Substitutions in a minibinder against an Algoriphagus DinB-like domain-containing protein

Target sequence, possibly one domain of the full protein: MEEANRIKSLFAKQFDGKPWLGVNFTEKLQEVTPEMAAYKITPDTNSIWEILNHIIGWREVVLQGFPQNGYITPSHNYLHPVENTSYLEWEHTLVRLKDSQQDWTEFFETLDESIFDQPFGDKPYTYYELMLGILHHDIYHLGQISLLIKLIPKRLK

Starting minibinder, 63 residues: MSRSLREAVRRVEDDLAAEGGIPPSDPNATSAERRAFYDAVVEWGYRNGKEDAAIEVLREFRQ

Co-folded model of the target and the binder:
């Protein structure tokens, strides 16, 4: 219970609070318009929007996998191409991200810490490592998003 | 929120309630019910040419 609360706190701080790293997720995303989000630096790089879809997809599938001790990594890796780049579709994406954050917060509030050291199905890591992995995944991709914002042409900002 | 926006939200919520759903602001709303509401708002916005209003609704519930 106490460790679950510490993980919840770190996850919340990184999302919309004051994390040690200084930049929270929602604050950084306020800099991003749908045009910026859809822009690809090269055809082979992921856009901010694709990275965000990837974050949301992994947050959802990992959480859904806890009761079943497993998940399947799809071939698309949640890097769905963005075909509709309207402001409404961008707002919908942001709402899905916030909703995934609420789901994870509720999970941490109710989880039983006895699962922490248990292997997660057939994966080479424990439940504890997987939960911290979601936090690390957010941070890793926030770094990529921050860099992409700097690389996107000024005319799109 | 404008009167027309509140009416649109109420209509979407009423449609969801008729199918057994509950509003996303309800503390008992499931993740699926919240997503169904957001999907319905988006569809309403596109179908009715009210994208700006739909954006305002989603922003309200994102806060």
């Amino acid at each position: 219970m106490e460790e679950a609360n510490r993980i919840k706190s770190l996850f919340a701080k990184q999302f919309d609070g004051k994390p040690w790293l200084g930049v929270n997720f929602t604050e950084k995303l306020q800099e991003v318009t749908p045009e910026m989000a859809a822009y690809k630096i090269t055809p082979d790089t992921n856009s901010i929007w694709e990275i965000l879809n990837h974050i949301i997809g992994w947050r959802e599938v990992v959480l859904q996998g806890f009761p079943q001790n497993g998940y399947i990594t799809p071939s698309h890796n949640y890097l769905h191409p963005v075909e509709n780049t309207s402001y409404l579709e961008w707002e919908h994406t942001l709402v899905r991200l916030k909703d995934s954050q609420q789901d994870w917060t509720e999970f941490f509030e109710t989880l039983d810490e006895s699962i922490f050291d248990q292997p997660f199905g057939d994966k080479p890591y424990t439940y504890y490592e997987l939960m911290l992995g979601i936090l690390h995944h957010d941070i890793y991709h926030l770094g990529q998003i921050s860099l992409l914002i700097k690389l996107i042409p000024k005319r799109l900002k | 929120m404008s009167r027309s926006l509140r009416e649109a939200v109420r209509r979407v919520e009423d449609d969801l309630a008729a199918e057994g759903g509950i509003p996303p602001s309800d503390p008992n709303a499931t993740s699926a019910e919240r997503r169904a509401f957001y999907d319905a708002v988006v569809e309403w916005g596109y179908r009715n040419g009210k994208e700006d209003a739909a954006i305002e609704v989603l922003r309200e519930f994102r806060q």

The site lies mainly along one target helix, where hydrophobic Leu88 and Val95 sit among His92 and the acidic Glu89, Glu91, Asp99 and Asp103, with Glu60 nearby. The binder meets it with helices 2 and 3. All structures and binding outcomes here come from computation, and none has been measured. Each design is made from and compared with the current lead, initially the starting sequence.

Problem 1. What does Tyr46→Lys do in binder helix 2?

Solution. Predicted affinity is about the same, so the substitution is not kept. Tyrosine hydrogen-bonds to target Asn84, Ser86 and Glu89 and rests against Leu88. Lysine trades all this for a salt bridge to Glu89, apparently an even exchange.

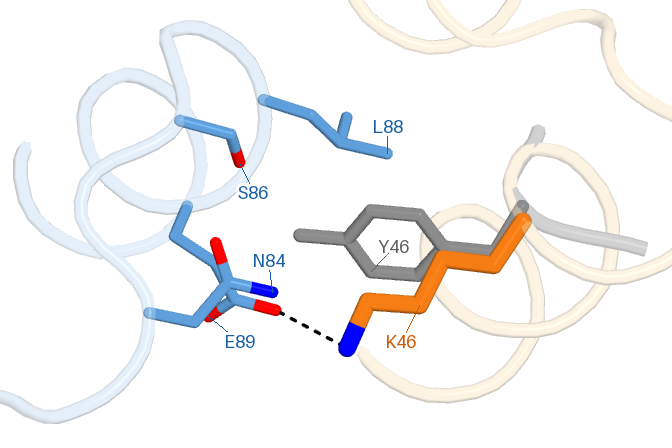
Tyr46→Lys beside target Asn84, Ser86, Leu88 and Glu89, with the old side chain gray, the new one orange and target residues blue. These views use one predicted model apiece and draw its polar contacts as dashes; the text counts only contacts that most of the models share.

Problem 2. How do Arg35→Met and Asp39→Val in helix 2 combine with Arg59→Val and Arg62→Val in helix 3?

Solution. Predicted binding is far weaker, and the lead stands. In the lead, Arg35 pairs with target Glu60, Asp99 and Asp103, Asp39 hydrogen-bonds to His92, and Arg59 and Arg62 pair with Glu91. The variant cannot be placed reliably. Removing so much positive charge opposite an acidic surface is a plausible cause, though no single substitution can be blamed.

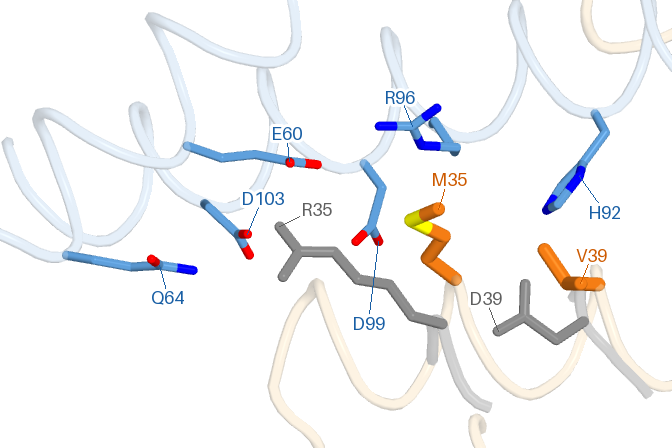
Arg35→Met and Asp39→Val overlaid on the lead's pose, near target Glu60, His92, Asp99 and Asp103.

Problem 3. What follows from Tyr38→Arg and Asn48→Glu in helix 2, Gly49→Ala in the next loop and Glu51→Asp in helix 3?

Solution. This design is expected to be a much weaker binder and is dropped. The lead's Tyr38 lies against target Val95 and Asp99, and its Glu51 against Leu88, while positions 48 and 49 make no steady contact. Losing glycine might strain the turn, but without a dependable model of the complex the cause stays open.

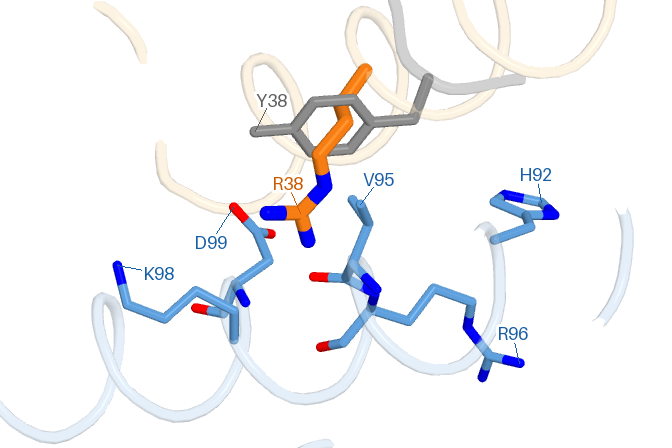
Tyr38→Arg overlaid on the lead's pose, near target His92, Val95, Arg96 and Asp99.

Problem 4. What is the effect of Phe61→His in helix 3?

Solution. Predicted binding hardly changes, and the lead stays. Neither ring steadily touches the target here, although elsewhere binder Arg35 stops packing against target Glu60.

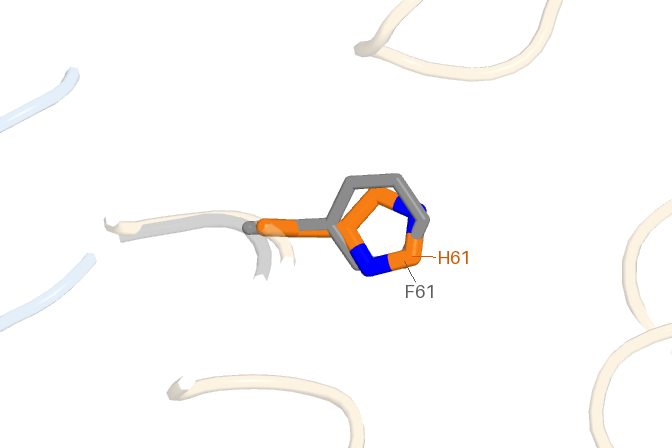
Phe61→His, with no target residue close enough to draw.

Problem 5. How does Leu58→His in helix 3 fare?

Solution. Predicted affinity decreases sharply, so leucine stays. It nestles among target Glu91, His92 and Val95, whereas the histidine design finds no convincing binding position. A rigid, polar ring probably fits poorly in this central spot.

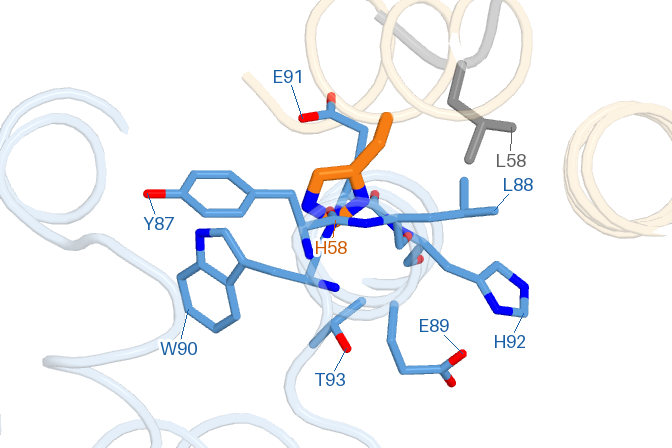
Leu58→His overlaid on the lead's pose, near target Leu88, Glu91 and His92.

Problem 6. What does Asp39→Asn do in helix 2?

Solution. The substitution is computed to be roughly neutral and is not adopted. Both side chains hydrogen-bond to target His92, suggesting that this contact needs no negative charge.

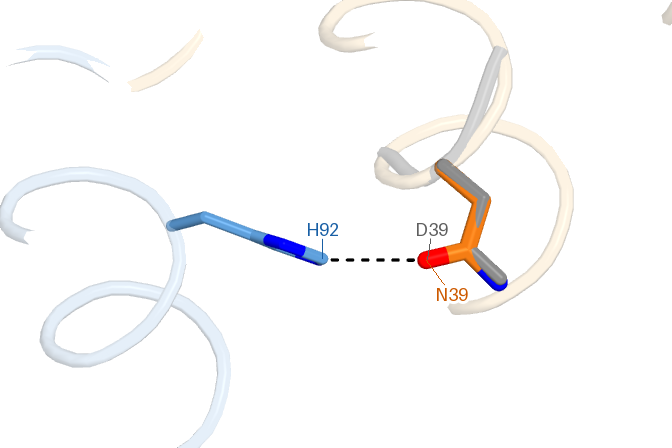
Asp39→Asn beside target His92.

Problem 7. What happens with Arg35→Lys, Tyr38→Lys and Asp39→Gly in helix 2, plus Arg59→Lys in helix 3?

Solution. Predicted affinity holds about level, leaving the lead in place. Lys38 keeps tyrosine's packing partners and adds a salt bridge to target Asp99. However, Lys35 bridges only to Asp103, Gly39 scarcely reaches His92, and Lys59 touches Glu91 without a salt bridge. Binder Arg34 also loses its salt bridges, and Arg62 its contact with target Lys98. The gain may offset the losses, or those contacts may matter little.

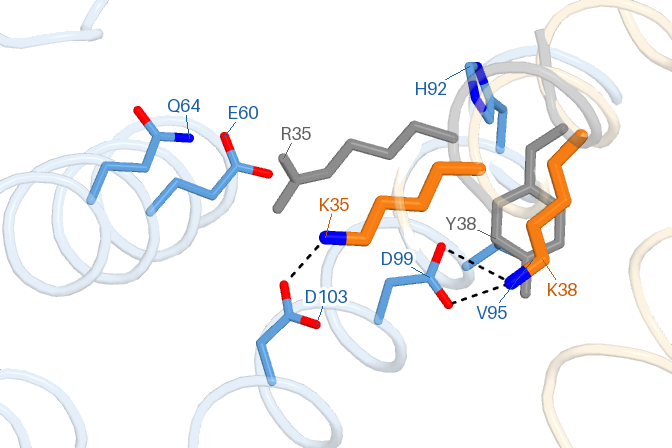
Arg35→Lys and Tyr38→Lys near target Glu60, Val95, Asp99 and Asp103.

Problem 8. How does Arg59→Gln in helix 3 compare?

Solution. Binding is predicted to be similar, and the lead is unchanged. Glutamine still leans on target Glu91 but forms no salt bridge, and binder Arg35 loses its packing against Glu60. The bridge seems dispensable, perhaps because binder Arg62 also pairs with Glu91.

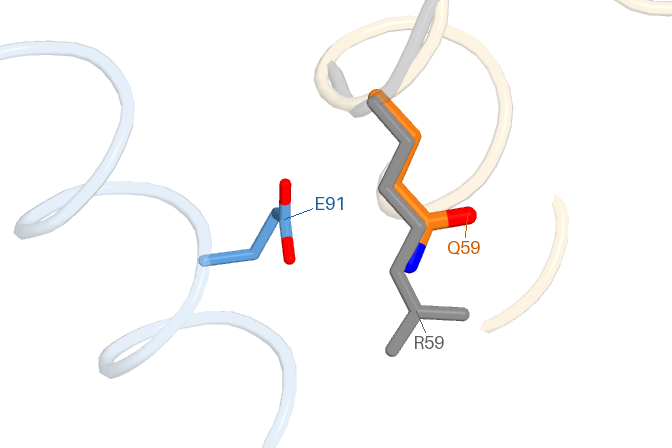
Arg59→Gln beside target Glu91.

Problem 9. What follows from Tyr38→Arg and Tyr46→Lys in helix 2, with Arg59→Lys and Phe61→His in helix 3?

Solution. Predicted affinity increases, and this design becomes the current lead. Where tyrosine only packed against target Val95 and Asp99, Arg38 forms a salt bridge to Asp99 and lies along His92, Val95 and Arg96, despite the last one's like charge. His61, unlike phenylalanine, touches Val95 and hydrogen-bonds to Asp99. Lys46 again trades hydrogen bonds for a bridge to Glu89, and Lys59 keeps only packing against Glu91.

Elsewhere, binder Arg34 swaps its bridge to target Asp99 for one to Glu106, while Arg35 loses its Asp99 bridge and Glu60 packing. The reorganization around Asp99 may explain the gain, but this design alone cannot apportion credit.

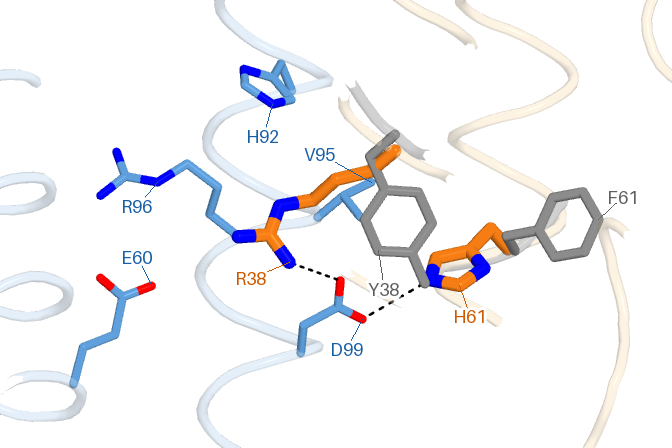
Tyr38→Arg and Phe61→His near target His92, Val95, Arg96 and Asp99.

Problem 10. How do Arg38→Lys and Lys46→Tyr in helix 2 combine with Glu51→Met and Arg62→Ile in helix 3?

Solution. Together they are predicted to impair binding severely, and none is kept. In the lead, Arg38, Lys46 and Arg62 form salt bridges to target Asp99, Glu89 and Glu91 respectively, and Glu51 touches Leu88. No trustworthy complex emerges for the variant. Design 2 also makes position 62 hydrophobic, which casts suspicion on that change without isolating it.

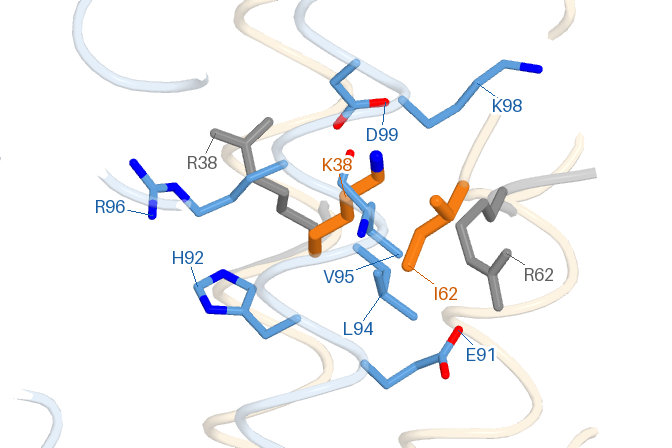
Arg38→Lys and Arg62→Ile overlaid on the lead's pose, near target Glu91, Val95, Lys98 and Asp99.

Problem 11. What is the effect of Glu33→Asp in helix 2?

Solution. Predicted binding is stronger, making this the current lead. Neither acid has a steady target contact, and binder Lys46 loses its bridge to Glu89, so the contacts do not explain the gain.

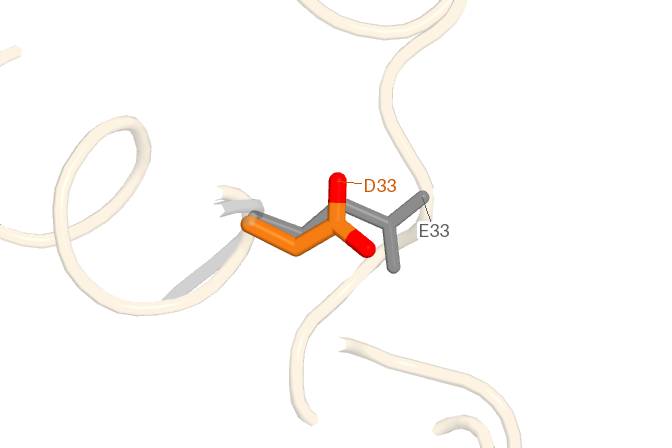
Glu33→Asp, with no target residue close enough to draw.

Problem 12. What does Arg38→Tyr do in helix 2?

Solution. The reversal is computed to be unfavorable, so arginine stays. In the current lead it bridges to both target Glu60 and Asp99, whereas tyrosine merely rests on Val95 and Asp99. Binder His61 loses its hydrogen bond and Leu58 its Val95 contact, while Arg34 switches from Glu106 back to Asp99 and Lys46 regains Glu89. This single substitution isolates a benefit of Arg38, probably from its charge and reach.

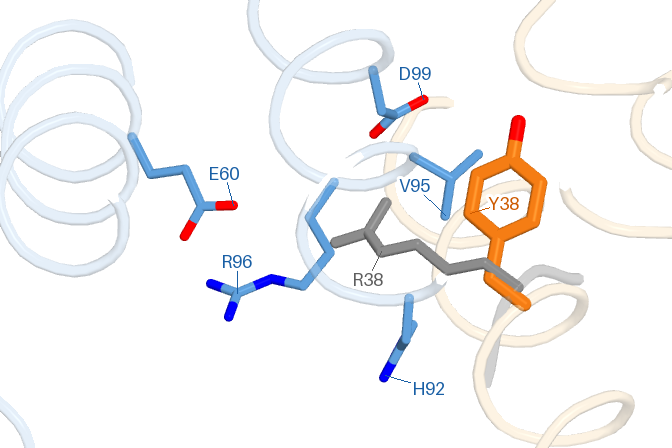
Arg38→Tyr near target Glu60, Val95 and Asp99.

Problem 13. How does Ala29→Gly fare in the loop before helix 2?

Solution. Predicted affinity decreases, and alanine is retained. It only grazes target Glu106, while glycine makes no steady contact and binder Lys46 regains its Glu89 bridge. These changes explain little, and extra loop flexibility may be the cost.

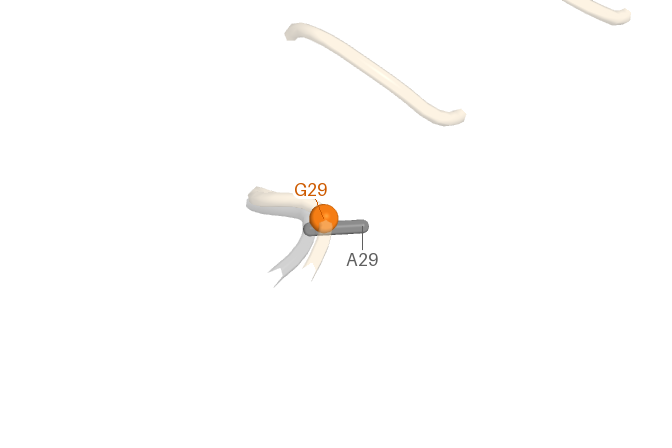
Ala29→Gly, with no target residue near enough to show.

Problem 14. What happens with Lys59→Ala in helix 3?

Solution. Predicted binding is essentially unchanged, as is the lead. Lysine lies against target Glu91 and alanine hardly reaches it, again suggesting that position 59 contributes little.

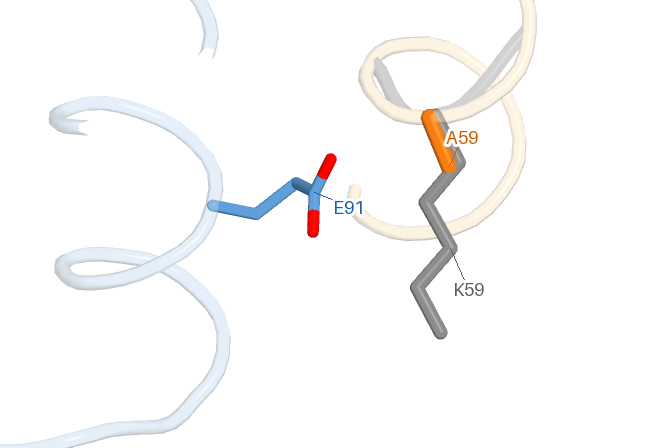
Lys59→Ala beside target Glu91.

Problem 15. What follows from Lys46→Tyr in helix 2 with Ile55→Tyr, Leu58→Ala and His61→Phe in helix 3?

Solution. The design is expected to be a far weaker binder and is set aside. In the lead, Lys46 only brushes the target, but Ile55 covers target Tyr87, Leu88 and Glu91, Leu58 covers Glu91, His92 and Val95, and His61 hydrogen-bonds to Asp99. The variant's placement is uncertain. Crowding at 55, a cavity at 58 and a lost hydrogen bond could each contribute.

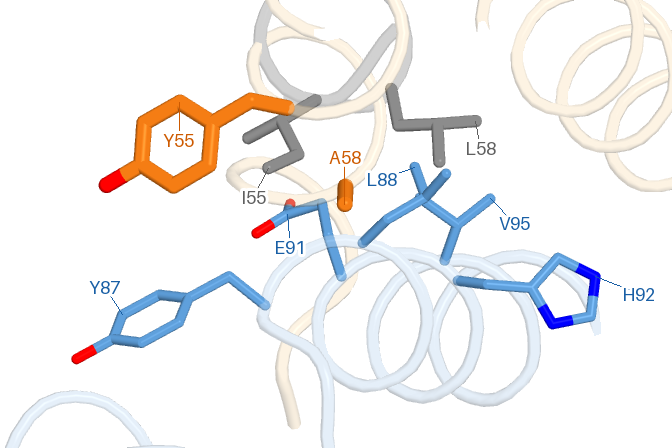
Ile55→Tyr and Leu58→Ala overlaid on the lead's pose, near target Tyr87, Leu88, Glu91, His92 and Val95.

Problem 16. How does Arg38→His in helix 2 compare?

Solution. Predicted binding is weaker, so the lead stands. Shorter and mostly uncharged, histidine touches target Val95 but offers only a hydrogen bond to Asp99 in place of the bridges to Glu60 and Asp99. Binder His61 again loses its hydrogen bond. New contacts from binder Arg35 to Asp99 and Asp103, and from Lys46 to Glu89, apparently cannot compensate.

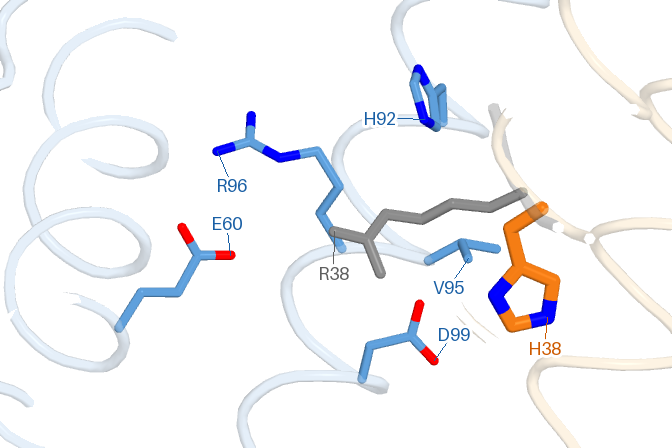
Arg38→His near target Glu60, Val95 and Asp99.

Problem 17. What does Gly21→Lys do in a binder loop?

Solution. It is predicted to improve binding and joins the current lead. Neither residue steadily contacts the target. Binder Lys46 recovers its Glu89 bridge, and Arg62 loses a backbone hydrogen bond to target Lys98. That bridge also returns in designs with weaker predicted binding, so the contacts give no clear explanation. Added positive charge may suit the acidic site.

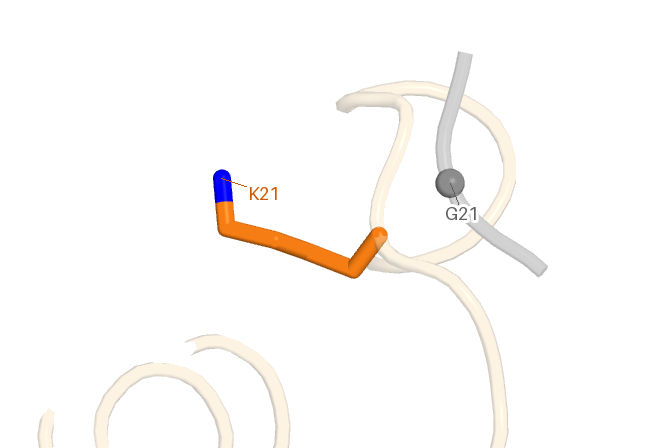
Gly21→Lys with the earlier binder overlaid on the new pose and no target residue close enough to draw.

Design 17 is the best overall, with a confidently modelled interface and much stronger predicted binding than the start. It carries Gly21→Lys, Glu33→Asp, Tyr38→Arg, Tyr46→Lys, Arg59→Lys and Phe61→His.

Final sequence: MSRSLREAVRRVEDDLAAEGKIPPSDPNATSADRRAFRDAVVEWGKRNGKEDAAIEVLKEHRQ

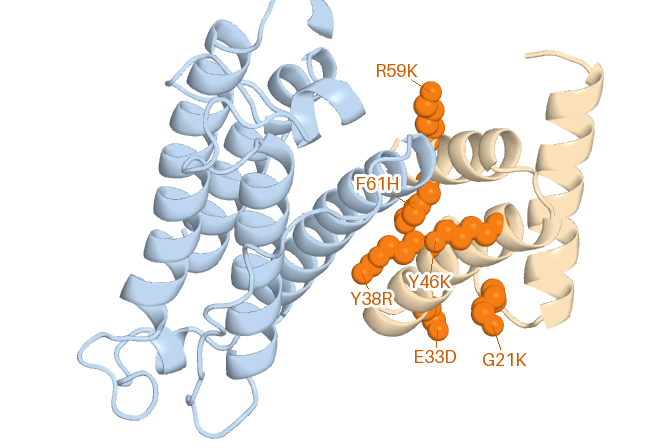
The final complex, with the target pale blue, the binder pale orange and side chains that differ from the start as orange spheres.

Against this target, the predictions favor a hydrophobic center bordered by positive charge. Binder Val42, Ala54, Ile55 and Leu58 cover the surface around target Leu88, His92 and Val95, with the clearest evidence for leucine at 58. At binder position 38 they favor arginine, which reaches Glu60 and Asp99, over tyrosine or histidine, and His61 hydrogen-bonds to Asp99 only in its company. Binder Arg34 pairs with Asp103 and Glu106, and Arg62 with Glu91, though neither is tested alone.

Binder position 39 accepts aspartate or asparagine, 46 accepts tyrosine or lysine, and 59 is permissive. Outside the main interface, the predictions prefer Lys21, Ala29 and Asp33 for uncertain reasons. They disfavor histidine at 58, glycine at 29, reshaping several central side chains at once, and replacing the charged border wholesale with hydrophobic residues.